User: The target is a DNA-binding protein from Gammaproteobacteria, or possibly one domain of it: MPNTSITEQARQQARENLVKRGQSAKDFAEQHNLNPSTVYAVLSGQSRCRRGEAHRAAVLLGIKDGVIEQ

The starting design is an antibody Fv: VH: EVQLVQSGAEVKKPGASVKVSCKASGYTFTRYMMHWVRQAPGQGLEWIGGINPYSGAQIYRRKFQGRVTMTADTSTSTVYMELSSLRSEDTAVYYCARSNGTPFPYWGQGTLVTVSS VL: DVQVTQSPSSLSASVGDRVTITCRSSQSLLLDSGNNGLSWYLHKPGKAPQLLIYEASKRASGVPDRFSGSGSGTDFTLTISSLQPEDFATYYCMQSLQGAYTFGQGTKVEIK

The predicted pose of the binder on its target:
């Protein structure tokens, strides 16, 4: 079932994990066939990540639990 | 049927590291996150963190940041958790658990890690 | 940081008793969907935890009818309508609102 809550703490961890991997948000978006603007919106908290591409981005970033679409 | 089989018990000295494995079978490994939960003697359950085995992304409870690393090997359907700079209070049974979204319906058998001098 | 607190910490009961355990969250667990990010687990020494209830009130597959969950927002209850010998265990609630999970401290249900 849906994991519908994303905290600033979870977003901060996701940003830090990208930094640790030497990977920009743009690089992550390209790796996973996502629009970079969607990844930016998820990481900044501008998106509630309830549906579509934003939901997939949040799950792939590890900040939202859910079925992982490949 | 979904099965999660963990590596065997470990005895470590303070300051060492431990790496526990969790081998998954019975489902598509990359479709669900894997989590780690521990229970120290006389204590309750404590969530440590989780990993997305498709993307490699990880999230940790704040108290474990800097000491815990999780990895996933899709070729063997195995998740690993490594905890470094061990202290006696890290003595616990460590469980892997597969989520179904947010609940954890499937659990490994547990791995006892004992940290003593 | 979402905290969840269970009450009582322990209780003694007899087979056949109705048992009620509460879980209180420091923040609302009510989601925009109308579901709650709250689940209940049973744990016995030497065994893996077992999911009983998810989304506050939904019984997991294979869980007997005597287990039910209720509540919304900050206050949640697990009820065992008629305690069986296999139900003596420690019970935990878990919140999943914040993308990081928190277990309650546990409620030990002991034989009277």
């Amino acid at each position: 079932m849906p994991n519908t809550s994303i905290t600033e703490q979870a977003r901060q961890q996701a940003r830090e994990n990208l930094v640790k991997r030497g990977q920009s948000a743009k690089d992550f978006a390209e790796q996973h066939n996502l629009n970079p603007s969607t990844v930016y919106a998820v990481l900044s908290g501008q998106s509630r990540c309830r549906r579509g591409e934003a939901h997939r981005a949040a799950v792939l970033l590890g900040i939202k639990d859910g079925v992982i679409e490949q | 049927e979904v099965q999660l089989v963990q590596s065997g018990a470990e005895v470590k000295k303070p300051g060492a590291s431990v790496k526990v494995s969790c081998k998954a079978s019975g489902y598509t490994f990359t479709r669900y996150m894997m989590h780690w939960v521990r229970q120290a003697p006389g204590q309750g359950l404590e969530w440590i963190g989780g990993i997305n085995p498709y993307s490699g992304a990880q999230i940790y409870r704040r108290k474990f940041q800097g000491r815990v690393t999780m990895t996933a090997d899709t070729s063997t359907s195995t998740v690993y958790m490594e905890l470094s700079s061990l202290r006696s209070e890290d003595t616990a049974v460590y469980y892997c658990a597969r989520s179904n979204g947010t609940p954890f319906p499937y659990w490994g058998q547990g791995t006892l890690v004992t940290v003593s001098s | 940081d979402v905290q969840v607190t269970q009450s009582p910490s322990s209780l003694s009961a007899s087979v056949g008793d109705r048992v009620t355990i509460t879980c209180r969250s420091s923040q609302s667990l009510l989601l925009d969907s109308g579901n709650n990010g709250l689940s209940w687990y049973l744990h016995k020494p030497g065994k893996a935890p077992q999911l009983l209830i998810y989304e506050a009130s939904k019984r997991a597959s294979g869980v007997p009818d005597r287990f039910s969950g209720s509540g919304s927002g900050t206050d949640f209850t697990l009820t065992i309508s008629s305690l069986q010998p296999e139900d003596f265990a420690t019970y935990y609630c878990m919140q999943s609102l914040q993308g990081a999970y928190t277990f309650g401290q546990g409620t030990k249900v002991e034989i009277k």

How does it sit on the target?

Expert: All structures and effects described here come from computational prediction, not measurement. Numbering runs sequentially along each chain, without an antibody scheme.

Target D65, in a loop near the C-terminus, hydrogen-bonds with heavy H35, heavy S99 and light Y101. Heavy R31 pairs backbone to backbone with target I68, while CDR-H2 lies over target V59, L60 and L61. The heavy residues that follow reach the helix bearing target Q9, Q13 and N17. The light chain also meets target T7, R48 and R50.

User: Heavy G101, in CDR-H3, only grazes target D65 and G66. Would the G101->N design lose grip on the target?

Expert: Yes, its predicted grip loosens, so the starting design remains the baseline. No reliable pose emerges, but there may be little room for a side chain here, or the loop may need glycine's flexibility.

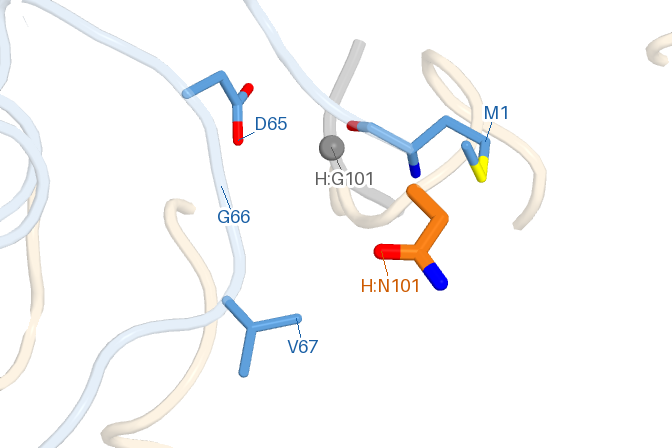
Heavy G101->N is overlaid on the baseline pose near target M1, D65, G66 and V67, with the old side chain gray, the new one orange and the target's residues blue. Throughout, dashed lines are the polar contacts of just the one model drawn; the text goes by what most predictions agree on, which may be fewer bonds.

User: At that same glycine, is heavy G101->M a favourable change for binding?

Expert: No, it is predicted to be strongly unfavourable, and its placement is uncertain. A polar and a nonpolar replacement both fare worse, which suggests a problem of space or backbone shape.

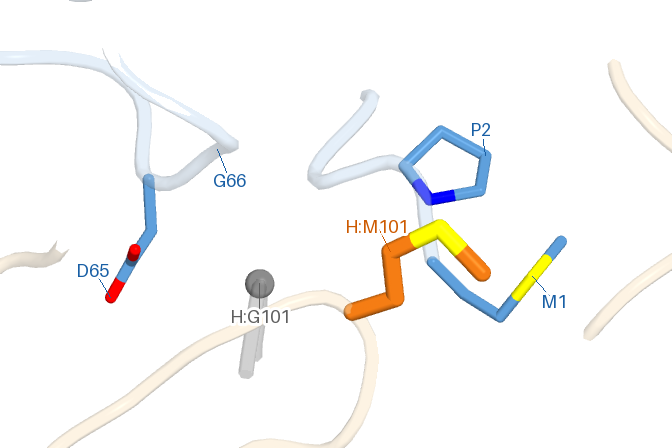
Heavy G101->M is overlaid on the baseline pose near target M1, P2, D65 and G66.

User: Heavy Y54, in CDR-H2, rests against target L60, I68 and Q70. If we swap in heavy Y54->F/G101->T, does the binder hold on any differently?

Expert: Yes, it is expected to lose much of its hold, with no dependable pose to inspect. Replacing the glycine again is a plausible cause, though its effect cannot be separated from removing the tyrosine hydroxyl.

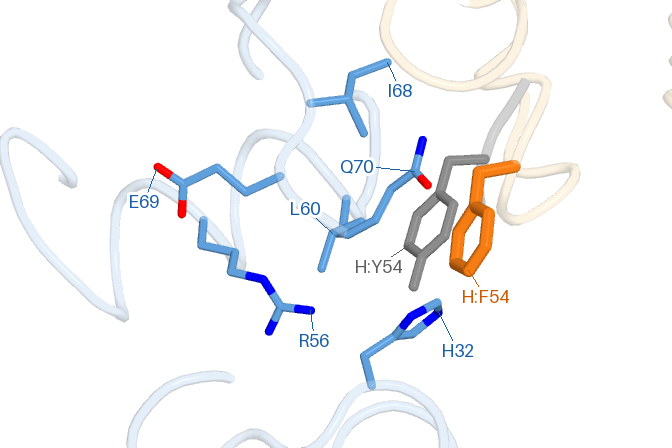
Heavy Y54->F is overlaid on the baseline pose near target H32, L60, I68 and Q70.

User: In CDR-L1, light D32 forms salt bridges with target R48 and R50, while light S33 makes no lasting contact. Should light D32->W/S33->Y be considered a downgrade from the baseline?

Expert: Yes, a predicted downgrade. The new rings cannot be placed with confidence. Losing the negative charge beside the arginines probably costs something, but either mutation could contribute.

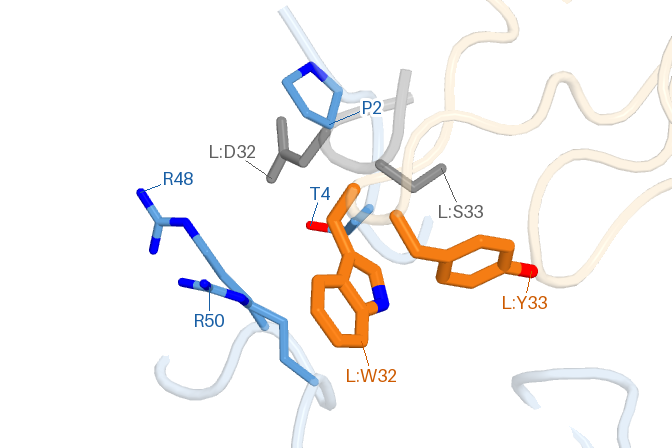
Light D32->W/S33->Y is shown with target P2, T4, R48 and R50.

User: In CDR-L3, light L97 brushes target S5 and I6, and light Q98 lies against target T7, hydrogen-bonding to it through its own backbone. Is the interaction likely to be reinforced by light L97->N/Q98->L?

Expert: No, the prediction is that it is undermined. The pair reverses the polar and nonpolar character of neighbouring positions, which might unsettle the loop, but there is no trustworthy pose to confirm that.

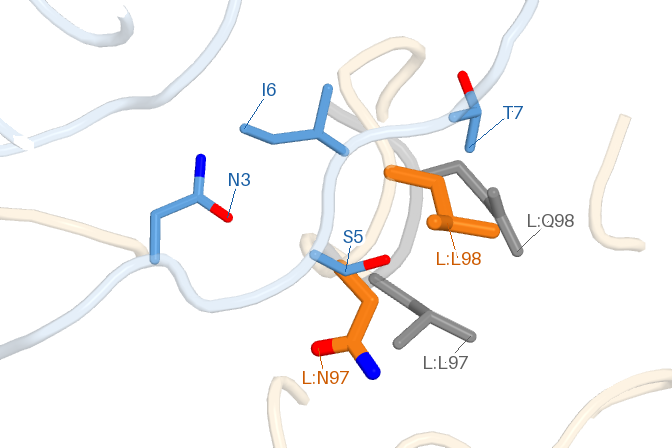
Light L97->N/Q98->L is overlaid on the baseline pose near target N3, S5, I6 and T7.

User: Heavy P53 just reaches target I68, next to heavy Y54 on the target's L60, I68 and Q70 patch. Would heavy P53->I/Y54->H loosen the grip?

Expert: Yes, the computed grip loosens, and the new contacts are unresolved. Proline may help shape CDR-H2, and histidine may be too polar for this patch. The paired mutations leave both possibilities open.

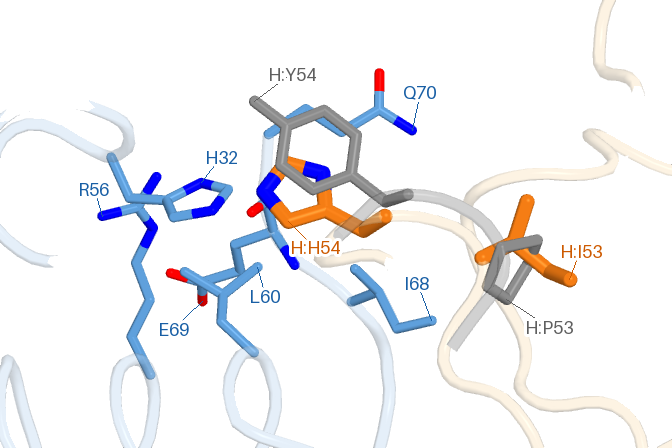
Heavy P53->I/Y54->H is overlaid on the baseline pose near target H32, L60, I68 and Q70.

User: Back at the glutamine on target T7, is light Q98->I alone favourable?

Expert: It is predicted to be about neutral, so the starting design is still the baseline. The isoleucine leans on target K64 in place of T7. The new packing may roughly offset the lost contact.

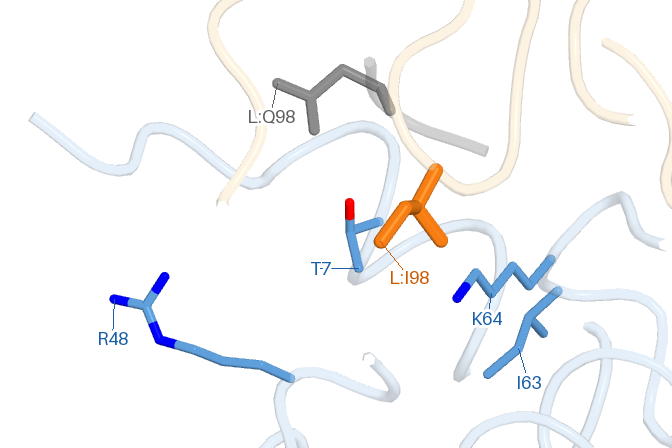
Light Q98->I is shown near target T7, R48, I63 and K64, with the old binder overlaid on the new pose.

User: Light A100, also in CDR-L3, has no consistent contact with the target. Does the binder hold on differently with A100->L?

Expert: Yes, it is modelled to hold on better, and this design becomes the baseline. The leucine only skims target Q9 and Q13, while heavy Q65 loses its hydrogen bond to target E16. A larger side chain may fill space beside the helix, but these contacts hardly explain the gain.

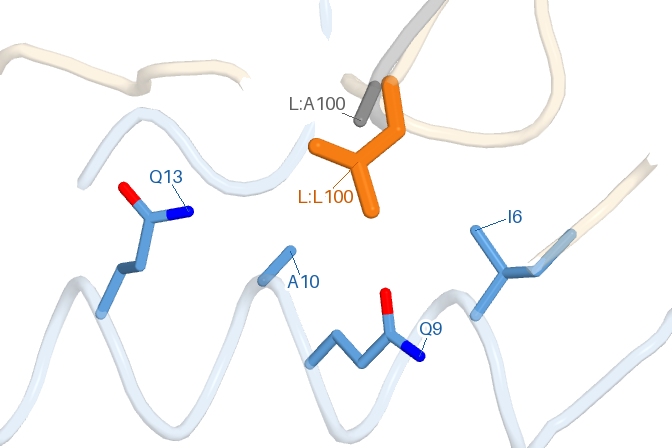
Light A100->L is shown with target I6, Q9, A10 and Q13.

User: Heavy Y54 still covers target L60, I68 and Q70. Is Y54->L a downgrade from this baseline?

Expert: No, it is a predicted upgrade, and it joins light A100->L in the baseline. Leucine meets the same target residues, and light Y101 now also packs against target D65. The aromatic ring appears dispensable, and a smaller aliphatic side chain may fit better against the target's leucine and isoleucine.

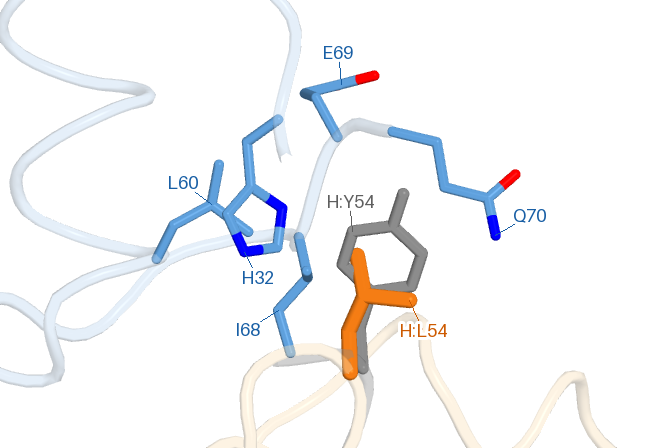
Heavy Y54->L is shown with target H32, L60, I68, E69 and Q70.

User: Next door, heavy S55 sits against target L60 and hydrogen-bonds to its backbone. Is S55->N likely to reinforce the interaction?

Expert: No, it is expected to undermine it severely. The pose is too uncertain to read. Asparagine can form hydrogen bonds too, but it may be too large to do so where serine fits.

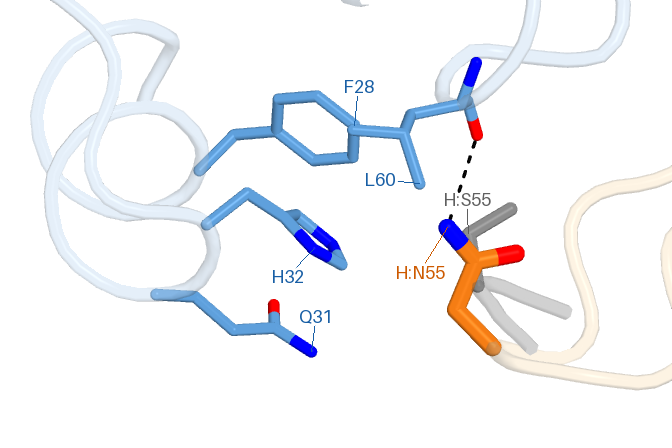
Heavy S55->N is shown with target F28, Q31, H32 and L60.

User: In this baseline, light D32 forms a salt bridge with target R48 and lies against target R50. Would the D32->Y design lose grip?

Expert: Yes, its predicted grip loosens sharply. Tyrosine makes contact with target T4 and R50, but the salt bridge is gone. Together with the earlier tryptophan design, this suggests that aromatic packing cannot replace a negative charge here.

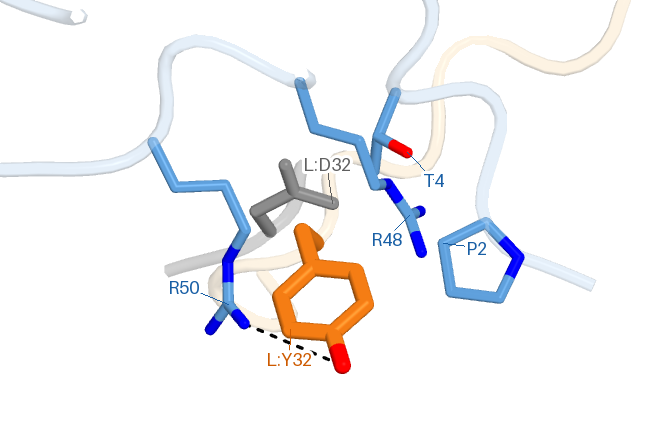
Light D32->Y is shown with target P2, T4, R48 and R50.

User: Heavy M33, in CDR-H1, presses against target D65. Is M33->K favourable for binding?

Expert: No, it is computed to be highly unfavourable. The lysine keeps that packing and gains a salt bridge with target D65 and a hydrogen bond to the backbone of target G62. Yet packing is lost elsewhere: heavy P53 with target I68, heavy Q65 with target Q13, and light Y101 with target D65. Burying a charge beside an already well-bonded aspartate may cost more than the salt bridge returns.

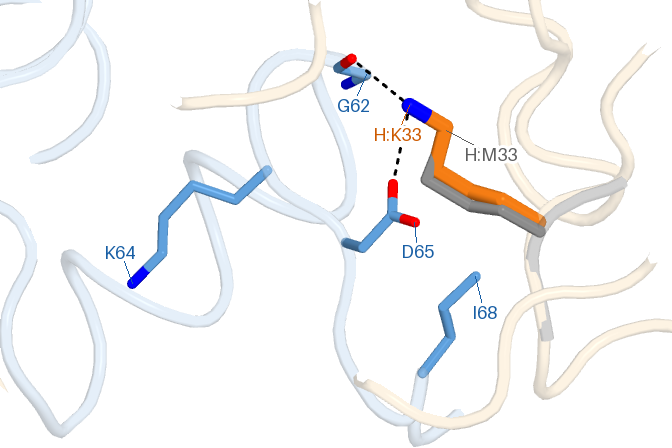
Heavy M33->K is shown with target G62, K64, D65 and I68.

User: If we swap in heavy S55->M at the serine bonded to target L60, does the hold change?

Expert: Yes, the modelled hold is far weaker, and no convincing pose results. Methionine is longer and lacks the hydroxyl. As with asparagine, the likely lesson is that this site needs a small hydrogen-bonding side chain.

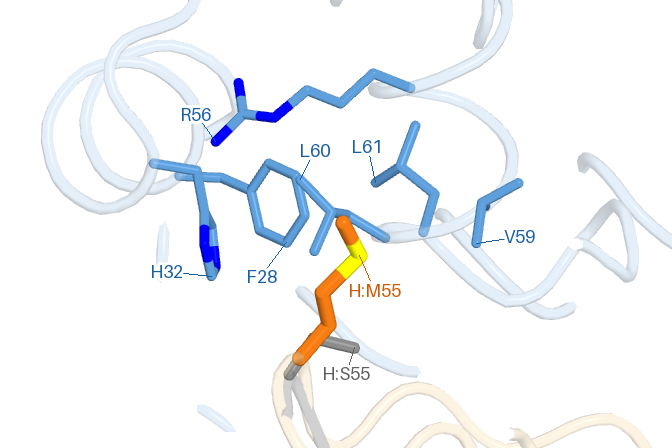
Heavy S55->M is overlaid on the baseline pose near target F28, H32, V59, L60 and L61.

User: Heavy I59, at the end of CDR-H2, rests on target A10. Should I59->M count as a downgrade?

Expert: No, it is predicted to be essentially a lateral move, and the baseline keeps isoleucine. Methionine settles against target G62 instead, apparently trading one modest contact for another.

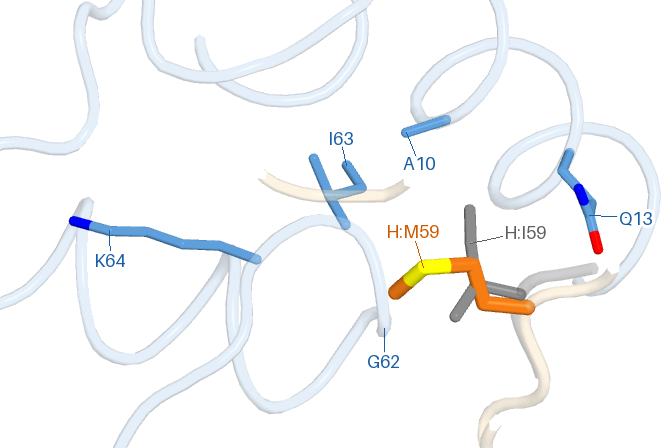
Heavy I59->M is shown with target A10, Q13, G62, I63 and K64.

User: Light L31 in CDR-L1 grazes target P2, and light G99 in CDR-L3 grazes target I63. Is light L31->T/G99->L likely to reinforce the interaction?

Expert: Yes, it is predicted to reinforce it greatly, and both mutations enter the baseline. Light T31 has no persistent contact, while light L99 nestles against target I63 and K64 and hydrogen-bonds through its backbone to target T7. Leucine may fill a gap that glycine leaves open, though neither mutation is assessed alone.

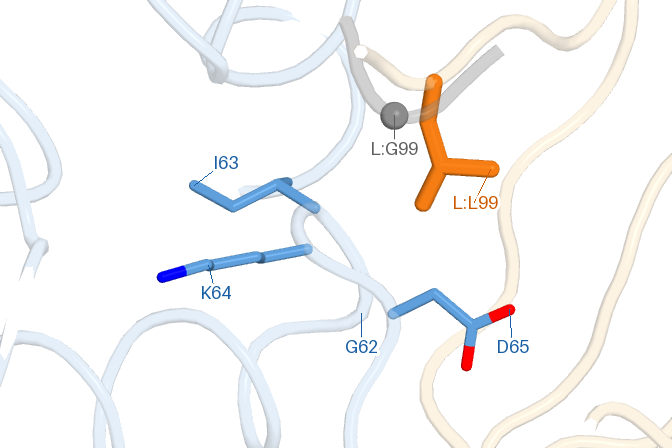
Light G99->L is shown with target G62, I63, K64 and D65.

User: Light L100 skims target Q13, and light Y101 both packs against and hydrogen-bonds to target D65. Would light L100->K/Y101->H lose grip?

Expert: Yes, its expected grip is much looser, so the baseline stands. The lysine only brushes target Q9, and the histidine scarcely reaches target D65. Heavy Y32 gains packing with target V67, as does light L99 with target D65. However, heavy N52 and P53 lose theirs with target I68, and heavy Y60 loses its backbone hydrogen bond to target Q13. The missing tyrosine bond is a plausible cause, but the lysine may share the blame.

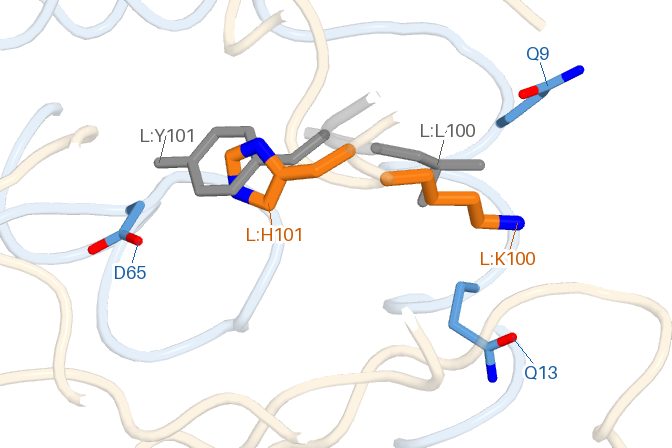
Light L100->K/Y101->H is shown with target Q9, Q13 and D65.

User: Which design is best overall?

Expert: It is the one carrying heavy Y54->L and light L31->T/G99->L/A100->L. Its predicted binding is far better than the starting design's, and its interface is modelled with confidence.

Its sequence is: VH: EVQLVQSGAEVKKPGASVKVSCKASGYTFTRYMMHWVRQAPGQGLEWIGGINPLSGAQIYRRKFQGRVTMTADTSTSTVYMELSSLRSEDTAVYYCARSNGTPFPYWGQGTLVTVSS VL: DVQVTQSPSSLSASVGDRVTITCRSSQSLLTDSGNNGLSWYLHKPGKAPQLLIYEASKRASGVPDRFSGSGSGTDFTLTISSLQPEDFATYYCMQSLQLLYTFGQGTKVEIK

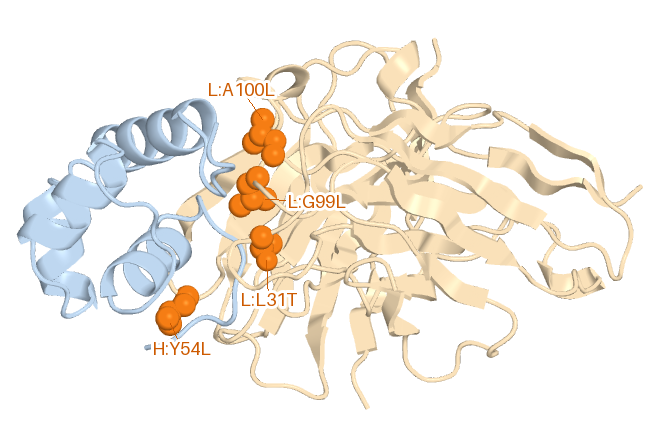
The final complex shows the target in pale blue and the binder in pale orange, with side chains that differ from the start as orange spheres.

User: What does this target want from a binder?

Expert: The predictions favour neutral hydrogen-bonding partners around target D65, supplied by heavy H35, heavy S99 and light Y101, with uncharged heavy M33 alongside. They favour a small hydroxyl side chain at heavy 55 for the backbone of target L60, and an acidic one at light 32 for target R48 and R50. The best design also keeps the hydrogen bonds from heavy R31 and N52 to the target's backbone.

Leucine is favoured at heavy 54, against target L60 and I68, and at light 100, beside the target's helix. It also appears to suit light 99, against target I63 and K64, though that evidence comes paired with light T31. Heavy 59 tolerates methionine and light 98 tolerates isoleucine, without gain.

The predictions argue against replacing heavy G101, enlarging heavy S55, trading light D32 for an aromatic residue, or making light L100->K/Y101->H. They also disfavour lysine at heavy 33, even though it offers target D65 a salt bridge.